Engineer: The target is a TIGR04076 family protein from a Candidatus Aenigmatarchaeota archaeon. The site is a patch of helices and loops, and the binder is a 118-residue nanobody.

Target sequence: MKGSVPFNIGSGGKKKFLITFDREGCIGAFSCSAVDEKLWEKVPEEGKVNLFGAVLNESGLYEIVLEEGQFSPDAETVCPVNVIKIKEITDEQAKEWEDKNRKQ

Starting nanobody: EVQLVESGGGLVQPGGSLRLSCTASGMTSSILAMGWYRQAPGNQRELAATILSDGRTYYADSVKGRFTISRDKNTVYLQMNSLKPEDTAVYYCHLVQKTRDGNKETYWGQGTQVTVSS

Here is the predicted structure of the unmutated complex.
């Protein structure tokens, strides 16, 4: 992912979500960009999108933890090939992810 | 099983209009979204317009202001105005329904050809 900009998770009170993205399976339909262009960046020359700020995990999926309100859940709904998953996680899971991925 | 029946394609001159319709049947759960995707020869299938169950709509940048999606029950419509040659494509109806497992399933129509040429 180009241009990893840390997304800081605020202190409690807001729900936390893990977004995972199988970029290899993406077909470049750009539905996700239509619903959330700040998070899903078009890469037409590759026929893909990038998930802004995501890190590549051990399973070959891109992932990022965001708070409720920082993304549109519609991206998962509209993706025609189901390569986007959004799952609510606990504050502890979000902190563990941040410690692992944002401290290096 | 979900079936999608599309109609309304055809040949039209630049600047013309067409209205596509797609009627869905056989759903076993709630419809989360219906929409239209298009594919020109040599290109990937891409979004034209989609409408969610709560009425929110999204459009590709290339069609904003010219195309309007709407839905009446199980039928989705795409009003296409000010058509350009670059709108030439096969247009596929798309439907998303929720499964019991909390996942989603997607379905495609067979496609209807839209050709914009003088």
């Amino acid at each position: 992912m180009k241009g990893s900009v840390p997304f800081n998770i605020g202190s409690g009170g807001k729900k936390k979500f893990l977004i995972t993205f199988d970029r290899e399976g993406c077909i470049g339909a750009f539905s996700c960009s239509a619903v959330d262009e700040k998070l899903w960046e078009k890469v037409p020359e590759e026929g893909k999108v990038n998930l802004f700020g995501a890190v590549l995990n051990e399973s070959g999926l891109y992932e990022i933890v965001l708070e409720e309100g920082q993304f549109s859940p519609d991206a998962e709904t509209v993706c025609p090939v189901n390569v986007i998953k959004i799952k609510e996680i606990t504050d502890e899971q979000a902190k563990e992810w941040e410690d692992k991925n944002r401290k290096q | 099983e979900v079936q999608l029946v599309e109609s309304g394609g055809g040949l039209v001159q630049p600047g013309g209009s067409l209205r596509l319709s797609c009627t869905a049947s056989g759903m076993t759960s709630s419809i989360l979204a219906m929409g239209w995707y298009r594919q020109a020869p040599g290109n990937q299938r891409e979004l034209a317009a989609t409408i969610l169950s709560d009425g929110r709509t999204y459009y590709a940048d290339s069609v904003k202001g010219r195309f309007t999606i709407s839905r009446d029950k199980n039928t989705v419509y795409l009003q296409m105005n000010s058509l350009k040659p670059e709108d030439t494509a096969v247009y596929y109806c798309h439907l998303v329904q929720k499964t019991r497992d909390g996942n989603k399933e997607t379905y495609w129509g067979q496609g209807t050809q839209v050709t914009v040429s003088s």

How do they meet?

Analyst: Every structure here, and every gain, loss or tie, is computed rather than measured. Numbering runs sequentially along each chain, without an antibody scheme. The nanobody's framework supplies much of the starting interface. Its Tyr37 rests against target Ala29 and Pro80 and hydrogen-bonds to Ser31 and the Val78 backbone. Its Leu47 pairs backbone to backbone with target Ala29, and its Trp108 lies against Pro80. CDR2 and CDR3 add further contacts.

Engineer: Take L32Y in CDR1, where the binder's Leu32 only grazes target Thr77. What happens?

Analyst: The mutant scores below the baseline, meaning the best design so far, here the starting one. Tyrosine also just grazes Thr77, so the contacts don't explain the drop.

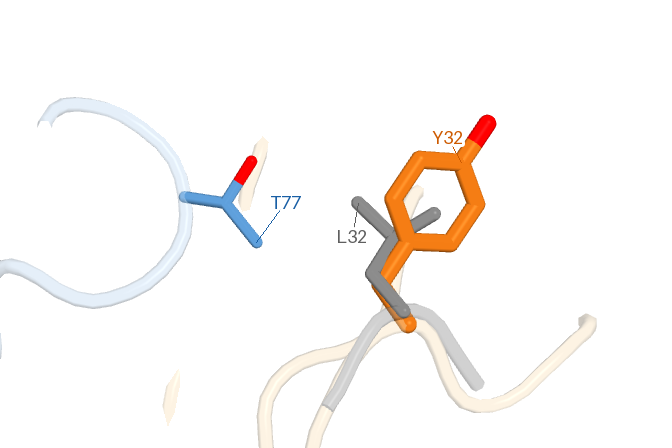
L32Y beside target Thr77, with the old side chain gray, the new one orange and target residues blue. Each close-up shows one of several predicted models, with close polar atoms joined by dashes; the discussion ignores those that don't recur across predictions.

Engineer: In CDR3, Lys104 hydrogen-bonds to the backbones of target Glu76, Thr77 and Cys79, bonds to Asn82, and leans on Thr77 and Asn82. What about K104N?

Analyst: It scores about level with the baseline, so lysine stays. Asparagine makes only faint contact with Glu76, Thr77 and Asn82, which suggests that lysine's hydrogen bonds bring little net benefit.

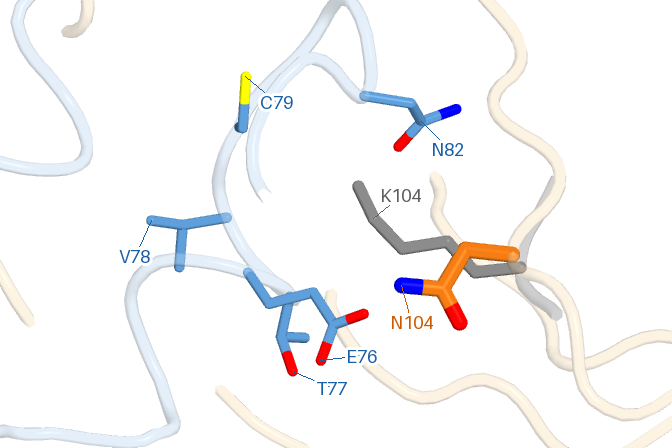
K104N with target Glu76, Thr77, Val78, Cys79 and Asn82.

Engineer: And K104G, replacing that same lysine?

Analyst: That scores far below the baseline, and the nanobody has no reliable predicted placement. Since asparagine is tolerated, lost lysine contacts are unlikely to be the whole cause. Glycine may make CDR3 too flexible to hold its shape.

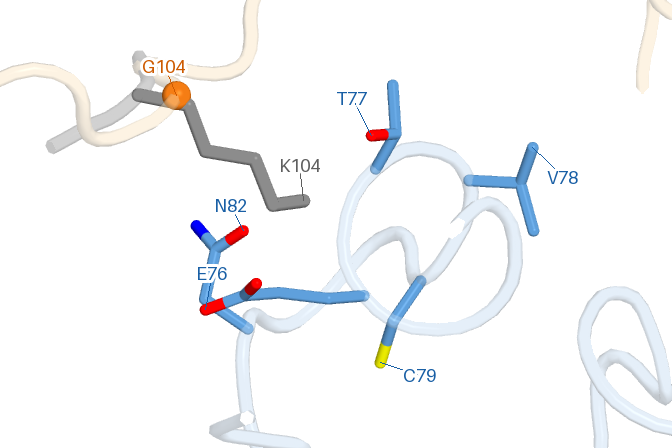
K104G with target Glu76, Thr77, Val78, Cys79 and Asn82.

Engineer: Tyr58 in CDR2 lies against target Ala34, Val35 and Asp74, and hydrogen-bonds to Asp74. How does Y58L fare?

Analyst: It scores below the baseline. Leucine keeps the Ala34 and Val35 contacts but loses Asp74, so hydrophobic contact alone seems insufficient. Binder Lys104 also trades its bonds to the target backbone for a salt bridge with Glu76.

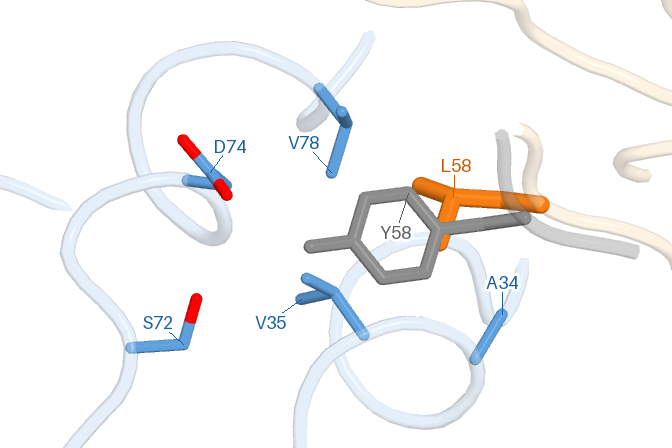
Y58L with target Ala34, Val35, Ser72, Asp74 and Val78.

Engineer: Nearby in CDR2, Arg56 forms a salt bridge with target Asp74. What does R56T do?

Analyst: This mutant scores above the baseline and replaces it. Threonine scarcely reaches Asp74, and no new contact accounts for the gain. Possibly the salt bridge doesn't repay the cost of immobilizing a long side chain and stripping water from its charge.

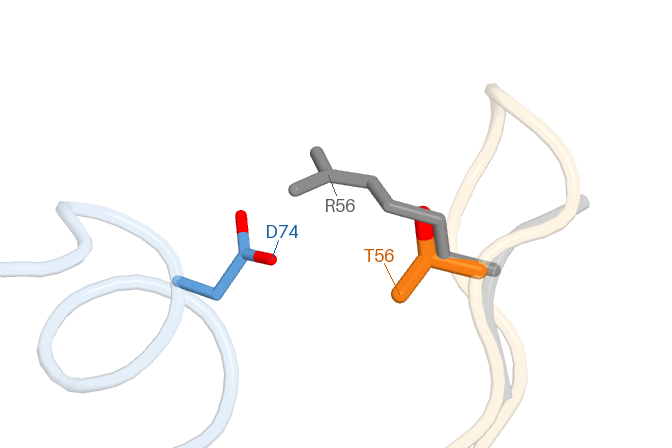
R56T beside target Asp74.

Engineer: With Thr56 in place, consider Y58R, replacing the tyrosine that touches target Ala34, Val35 and Asp74.

Analyst: The result is below the baseline. Arginine lies against Ala34 and Val35 and hydrogen-bonds to the Ala34 backbone, but it doesn't pair with Asp74 despite their opposite charges. The fit here probably depends more on shape than on charge.

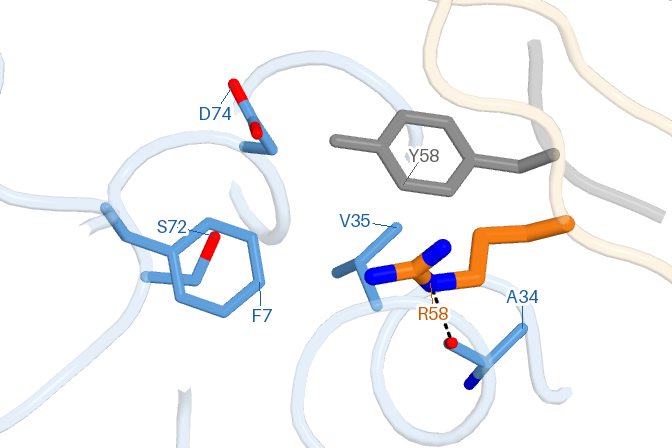
Y58R with target Phe7, Ala34, Val35, Ser72 and Asp74.

Engineer: What about L52I/T106Y? Leu52 in CDR2 contacts target Asp74, while Thr106 in CDR3 just brushes target Pro80 and Asn82.

Analyst: The pair scores above the baseline, and both mutations carry forward. Ile52 contacts Asp74 and Thr77, and Tyr106 spreads across Pro80, Val81 and Asn82. Binder Gln44 now meets target Gly28, binder Thr50 meets Val78, and binder His94 bonds to the Pro80 backbone. Meanwhile, binder Asp61 loses a salt bridge with target Lys42, and Lys104 lets go of Thr77. Broader packing plausibly helps, but neither mutation can take the credit alone.

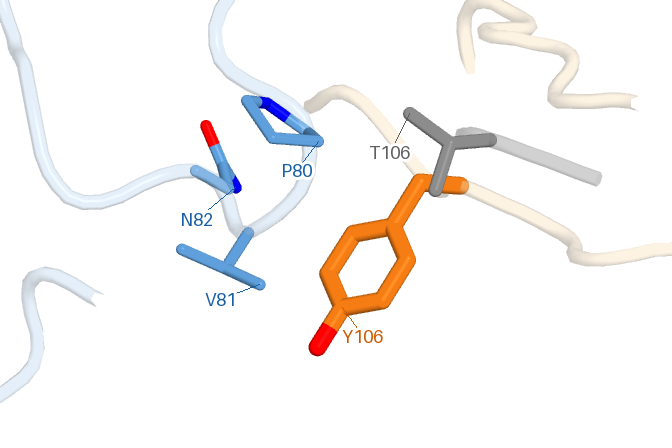
T106Y with target Pro80, Val81 and Asn82.

Engineer: On this baseline, binder Tyr58 touches target Val78 as well as its earlier partners. How does Y58R do here?

Analyst: It scores far below the baseline. Arginine holds only Ala34 and Val35. Binder Gln44 loses target Gly28 and binder Thr50 loses Val78, although Ile52 picks up Val78 and Lys104 regains Thr77. Tyrosine may help seat the surrounding interface.

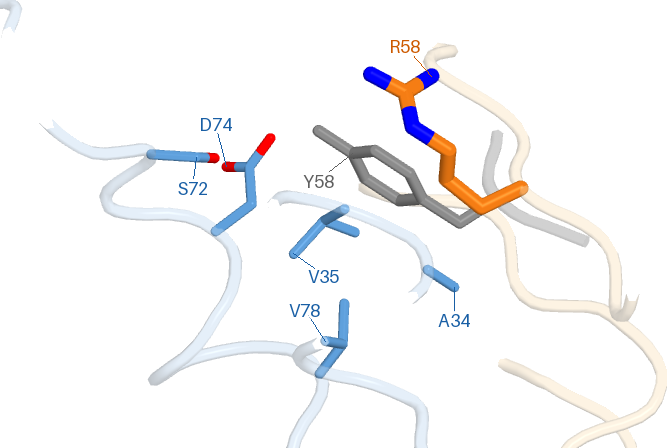
Y58R with target Ala34, Val35, Ser72, Asp74 and Val78.

Engineer: Ala33 in CDR1 lightly touches target Thr77. Binder Lys104 now has a salt bridge with target Glu76 and a backbone hydrogen bond to Asn82. What comes of A33F/K104W?

Analyst: The mutant lands far below the baseline, with no dependable arrangement for the complex. Two large rings may crowd the area around Thr77, though either mutation could be responsible.

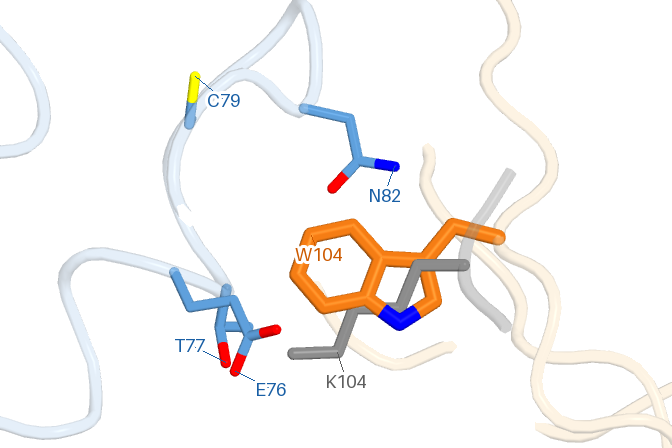
K104W with target Glu76, Thr77, Cys79 and Asn82.

Engineer: Val96 in CDR3 also has only a glancing contact with target Thr77. And V96S?

Analyst: It scores above the baseline and is kept, joining R56T/L52I/T106Y. Serine hardly touches Thr77 either, but binder Lys104 now settles against target Asn82. The benefit may be indirect, with a smaller, polar residue letting CDR3 adjust.

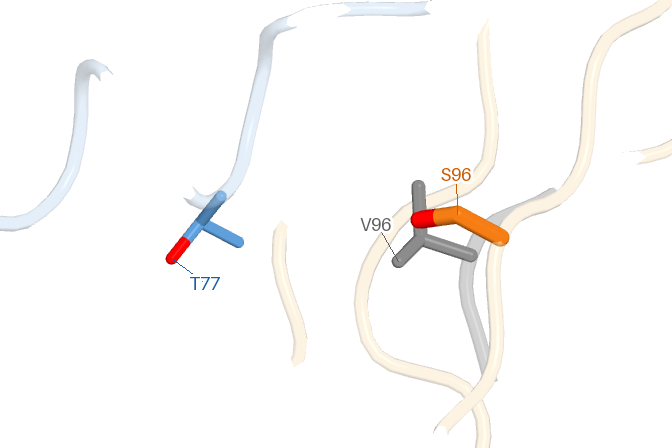
V96S beside target Thr77.

Engineer: How about L32S/Y58K? Binder Leu32 skims target Thr77, and Tyr58 spans target Ala34, Val35, Asp74 and Val78.

Analyst: Together they score far below the baseline. Ser32 still skims Thr77, while Lys58 retains only Ala34 and Val35. Target Val78 passes from binder Thr50 to Ile52. Binder Asp54 comes close to the like-charged target Asp74, although a similar pairing of binder Asp61 with target Glu37 disappears. This mutant cannot separate the two mutations.

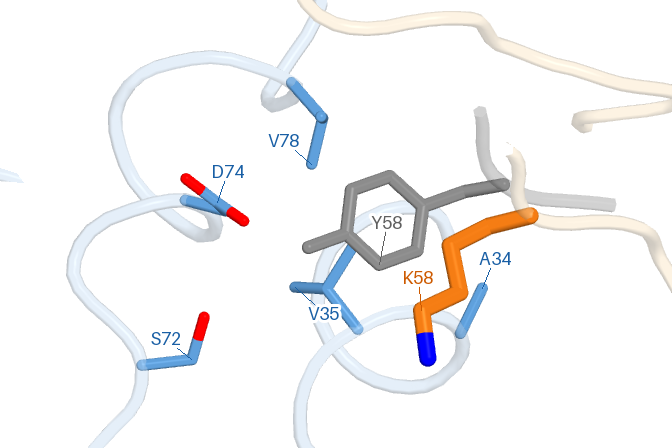
Y58K from the double mutant, with target Ala34, Val35, Ser72, Asp74 and Val78.

Engineer: Then Y58K alone, replacing the same tyrosine and leaving binder Leu32 in place?

Analyst: It too scores far below the baseline, so the lysine is enough to cause a large drop. It rests only on target Val35. Binder Ile52 again gains Val78 and Asp61 moves clear of Glu37, but these shifts apparently cannot replace the ring and its hydrogen bond.

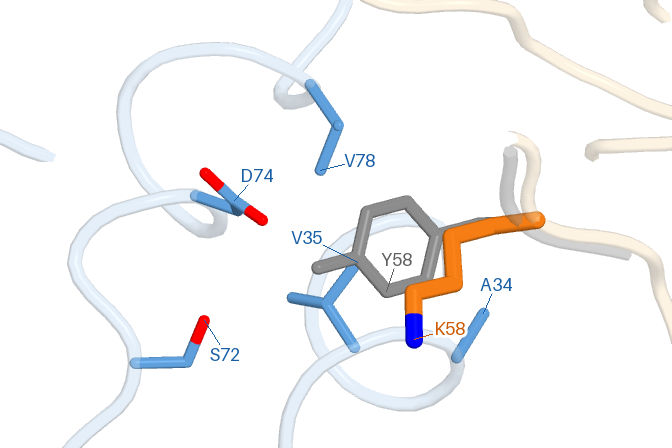
Y58K with target Ala34, Val35, Ser72, Asp74 and Val78.

Engineer: L32H/I52G changes the binder leucine at the edge of target Thr77 and the isoleucine lying against Asp74 and Thr77. Where does it land?

Analyst: Far below the baseline, and its position on the target is too uncertain to read contacts from. Glycine removes the Ile52 side chain and may loosen CDR2, but the histidine could also contribute.

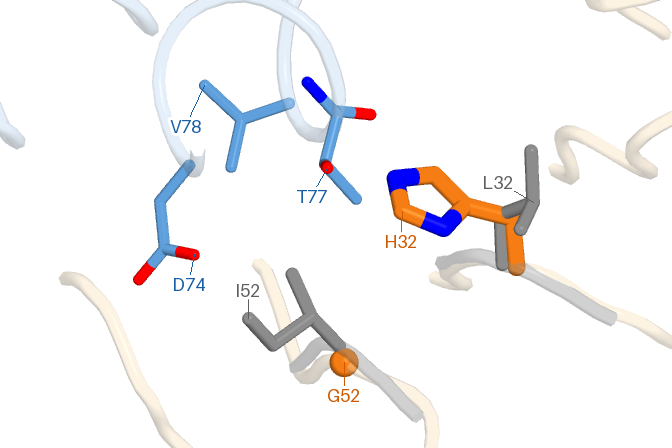
L32H/I52G overlaid on the baseline's pose, with target Asp74, Thr77 and Val78.

Engineer: Binder Tyr106 covers target Pro80, Val81 and Asn82. What does Y106R give?

Analyst: A score below the baseline, even though arginine touches the same residues. Aromatic rings often stack well on proline, so tyrosine probably suits this uncharged patch better than a flexible, charged chain does.

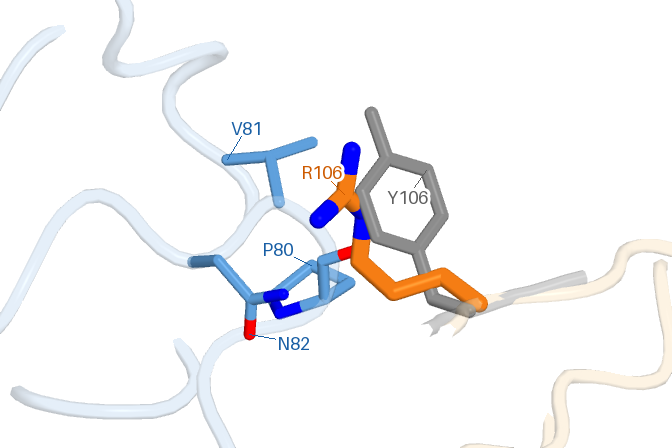
Y106R with target Pro80, Val81 and Asn82.

Engineer: What about L32I, at the CDR1 leucine that brushes target Thr77?

Analyst: It roughly ties with the baseline, so leucine stays. Isoleucine has the same marginal contact, and binder Lys104 gains a hydrogen bond to the target Cys79 backbone without evident benefit. A similar aliphatic side chain seems acceptable here.

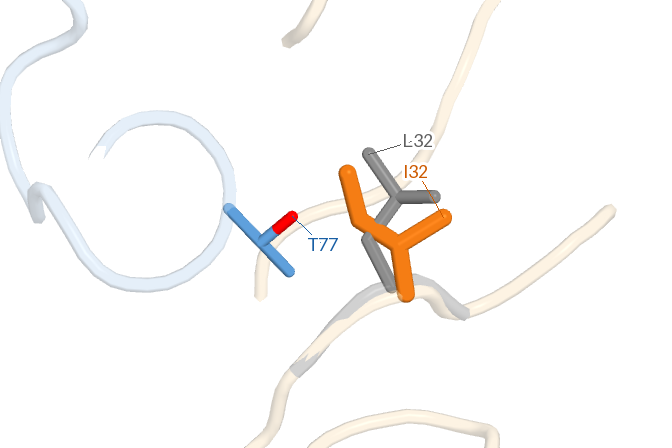
L32I beside target Thr77.

Engineer: Binder Tyr58 still bonds to target Asp74 and lies against it, Ala34, Val35 and Val78. How does Y58N compare?

Analyst: It falls far below the baseline, and no trustworthy binding geometry emerges. Asparagine can form hydrogen bonds, but it likely lacks the reach and surface to span this patch.

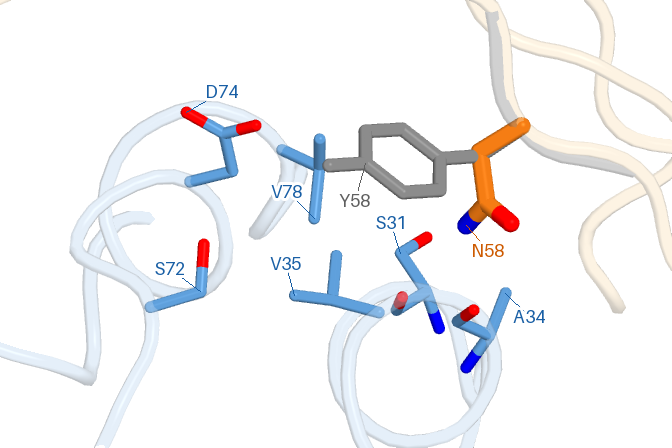
Y58N overlaid on the baseline's pose, with target Ser31, Ala34, Val35, Ser72, Asp74 and Val78.

Engineer: And Y58S, exchanging that tyrosine for another residue with a hydroxyl?

Analyst: Serine scores far below the baseline. It only just reaches target Val35. Binder Ile52 loses Asp74, and binder Gln44 shifts from target Gly28 to Gly47. A hydroxyl appears to be of little use without the ring that positions it and fills the space.

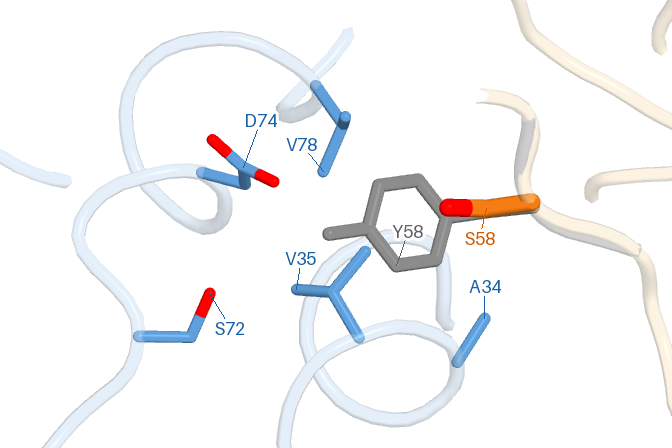
Y58S with target Ala34, Val35, Ser72, Asp74 and Val78.

Engineer: Which design is best overall?

Analyst: R56T/L52I/T106Y/V96S, which scores far above the starting nanobody and has a confidently predicted interface.

Its sequence: EVQLVESGGGLVQPGGSLRLSCTASGMTSSILAMGWYRQAPGNQRELAATIISDGTTYYADSVKGRFTISRDKNTVYLQMNSLKPEDTAVYYCHLSQKTRDGNKEYYWGQGTQVTVSS

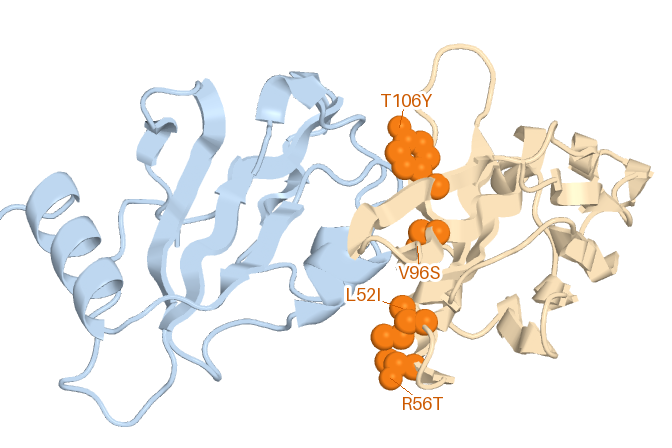
The final complex, with the target pale blue, the binder pale orange and the side chains changed by R56T/L52I/T106Y/V96S as orange spheres.

Engineer: So what does this target want from a binder?

Analyst: Above all, the predictions favor tyrosine at binder position 58, with its ring against target Ala34, Val35 and Val78 and a hydrogen bond to Asp74. Leucine, arginine, lysine, asparagine and serine all score below it. They also favor tyrosine over arginine at 106, covering target Pro80 through Asn82, along with Ile52 against Asp74 and Thr77, though those two mutations arrive together. Small polar residues suit binder positions 56 and 96, even with little direct contact.

Around these, binder Tyr37, Gln44, Glu46 and Leu47 meet the target stretch from Gly28 to Ser31, Thr50 meets Val78, and His94 and Trp108 meet Pro80. None of those binder residues is varied, so their importance is inferred from modelled contacts alone.

In the binder, position 104 tolerates lysine or asparagine, at least in the starting design, and position 32 accepts leucine or isoleucine. The predictions argue against glycine at 104, tyrosine at 32, the combinations A33F/K104W and L32H/I52G, and trading Tyr58 or Tyr106 for a positive charge. Even beside the target's acidic Asp74, they favor a well-fitting side chain over an opposite charge.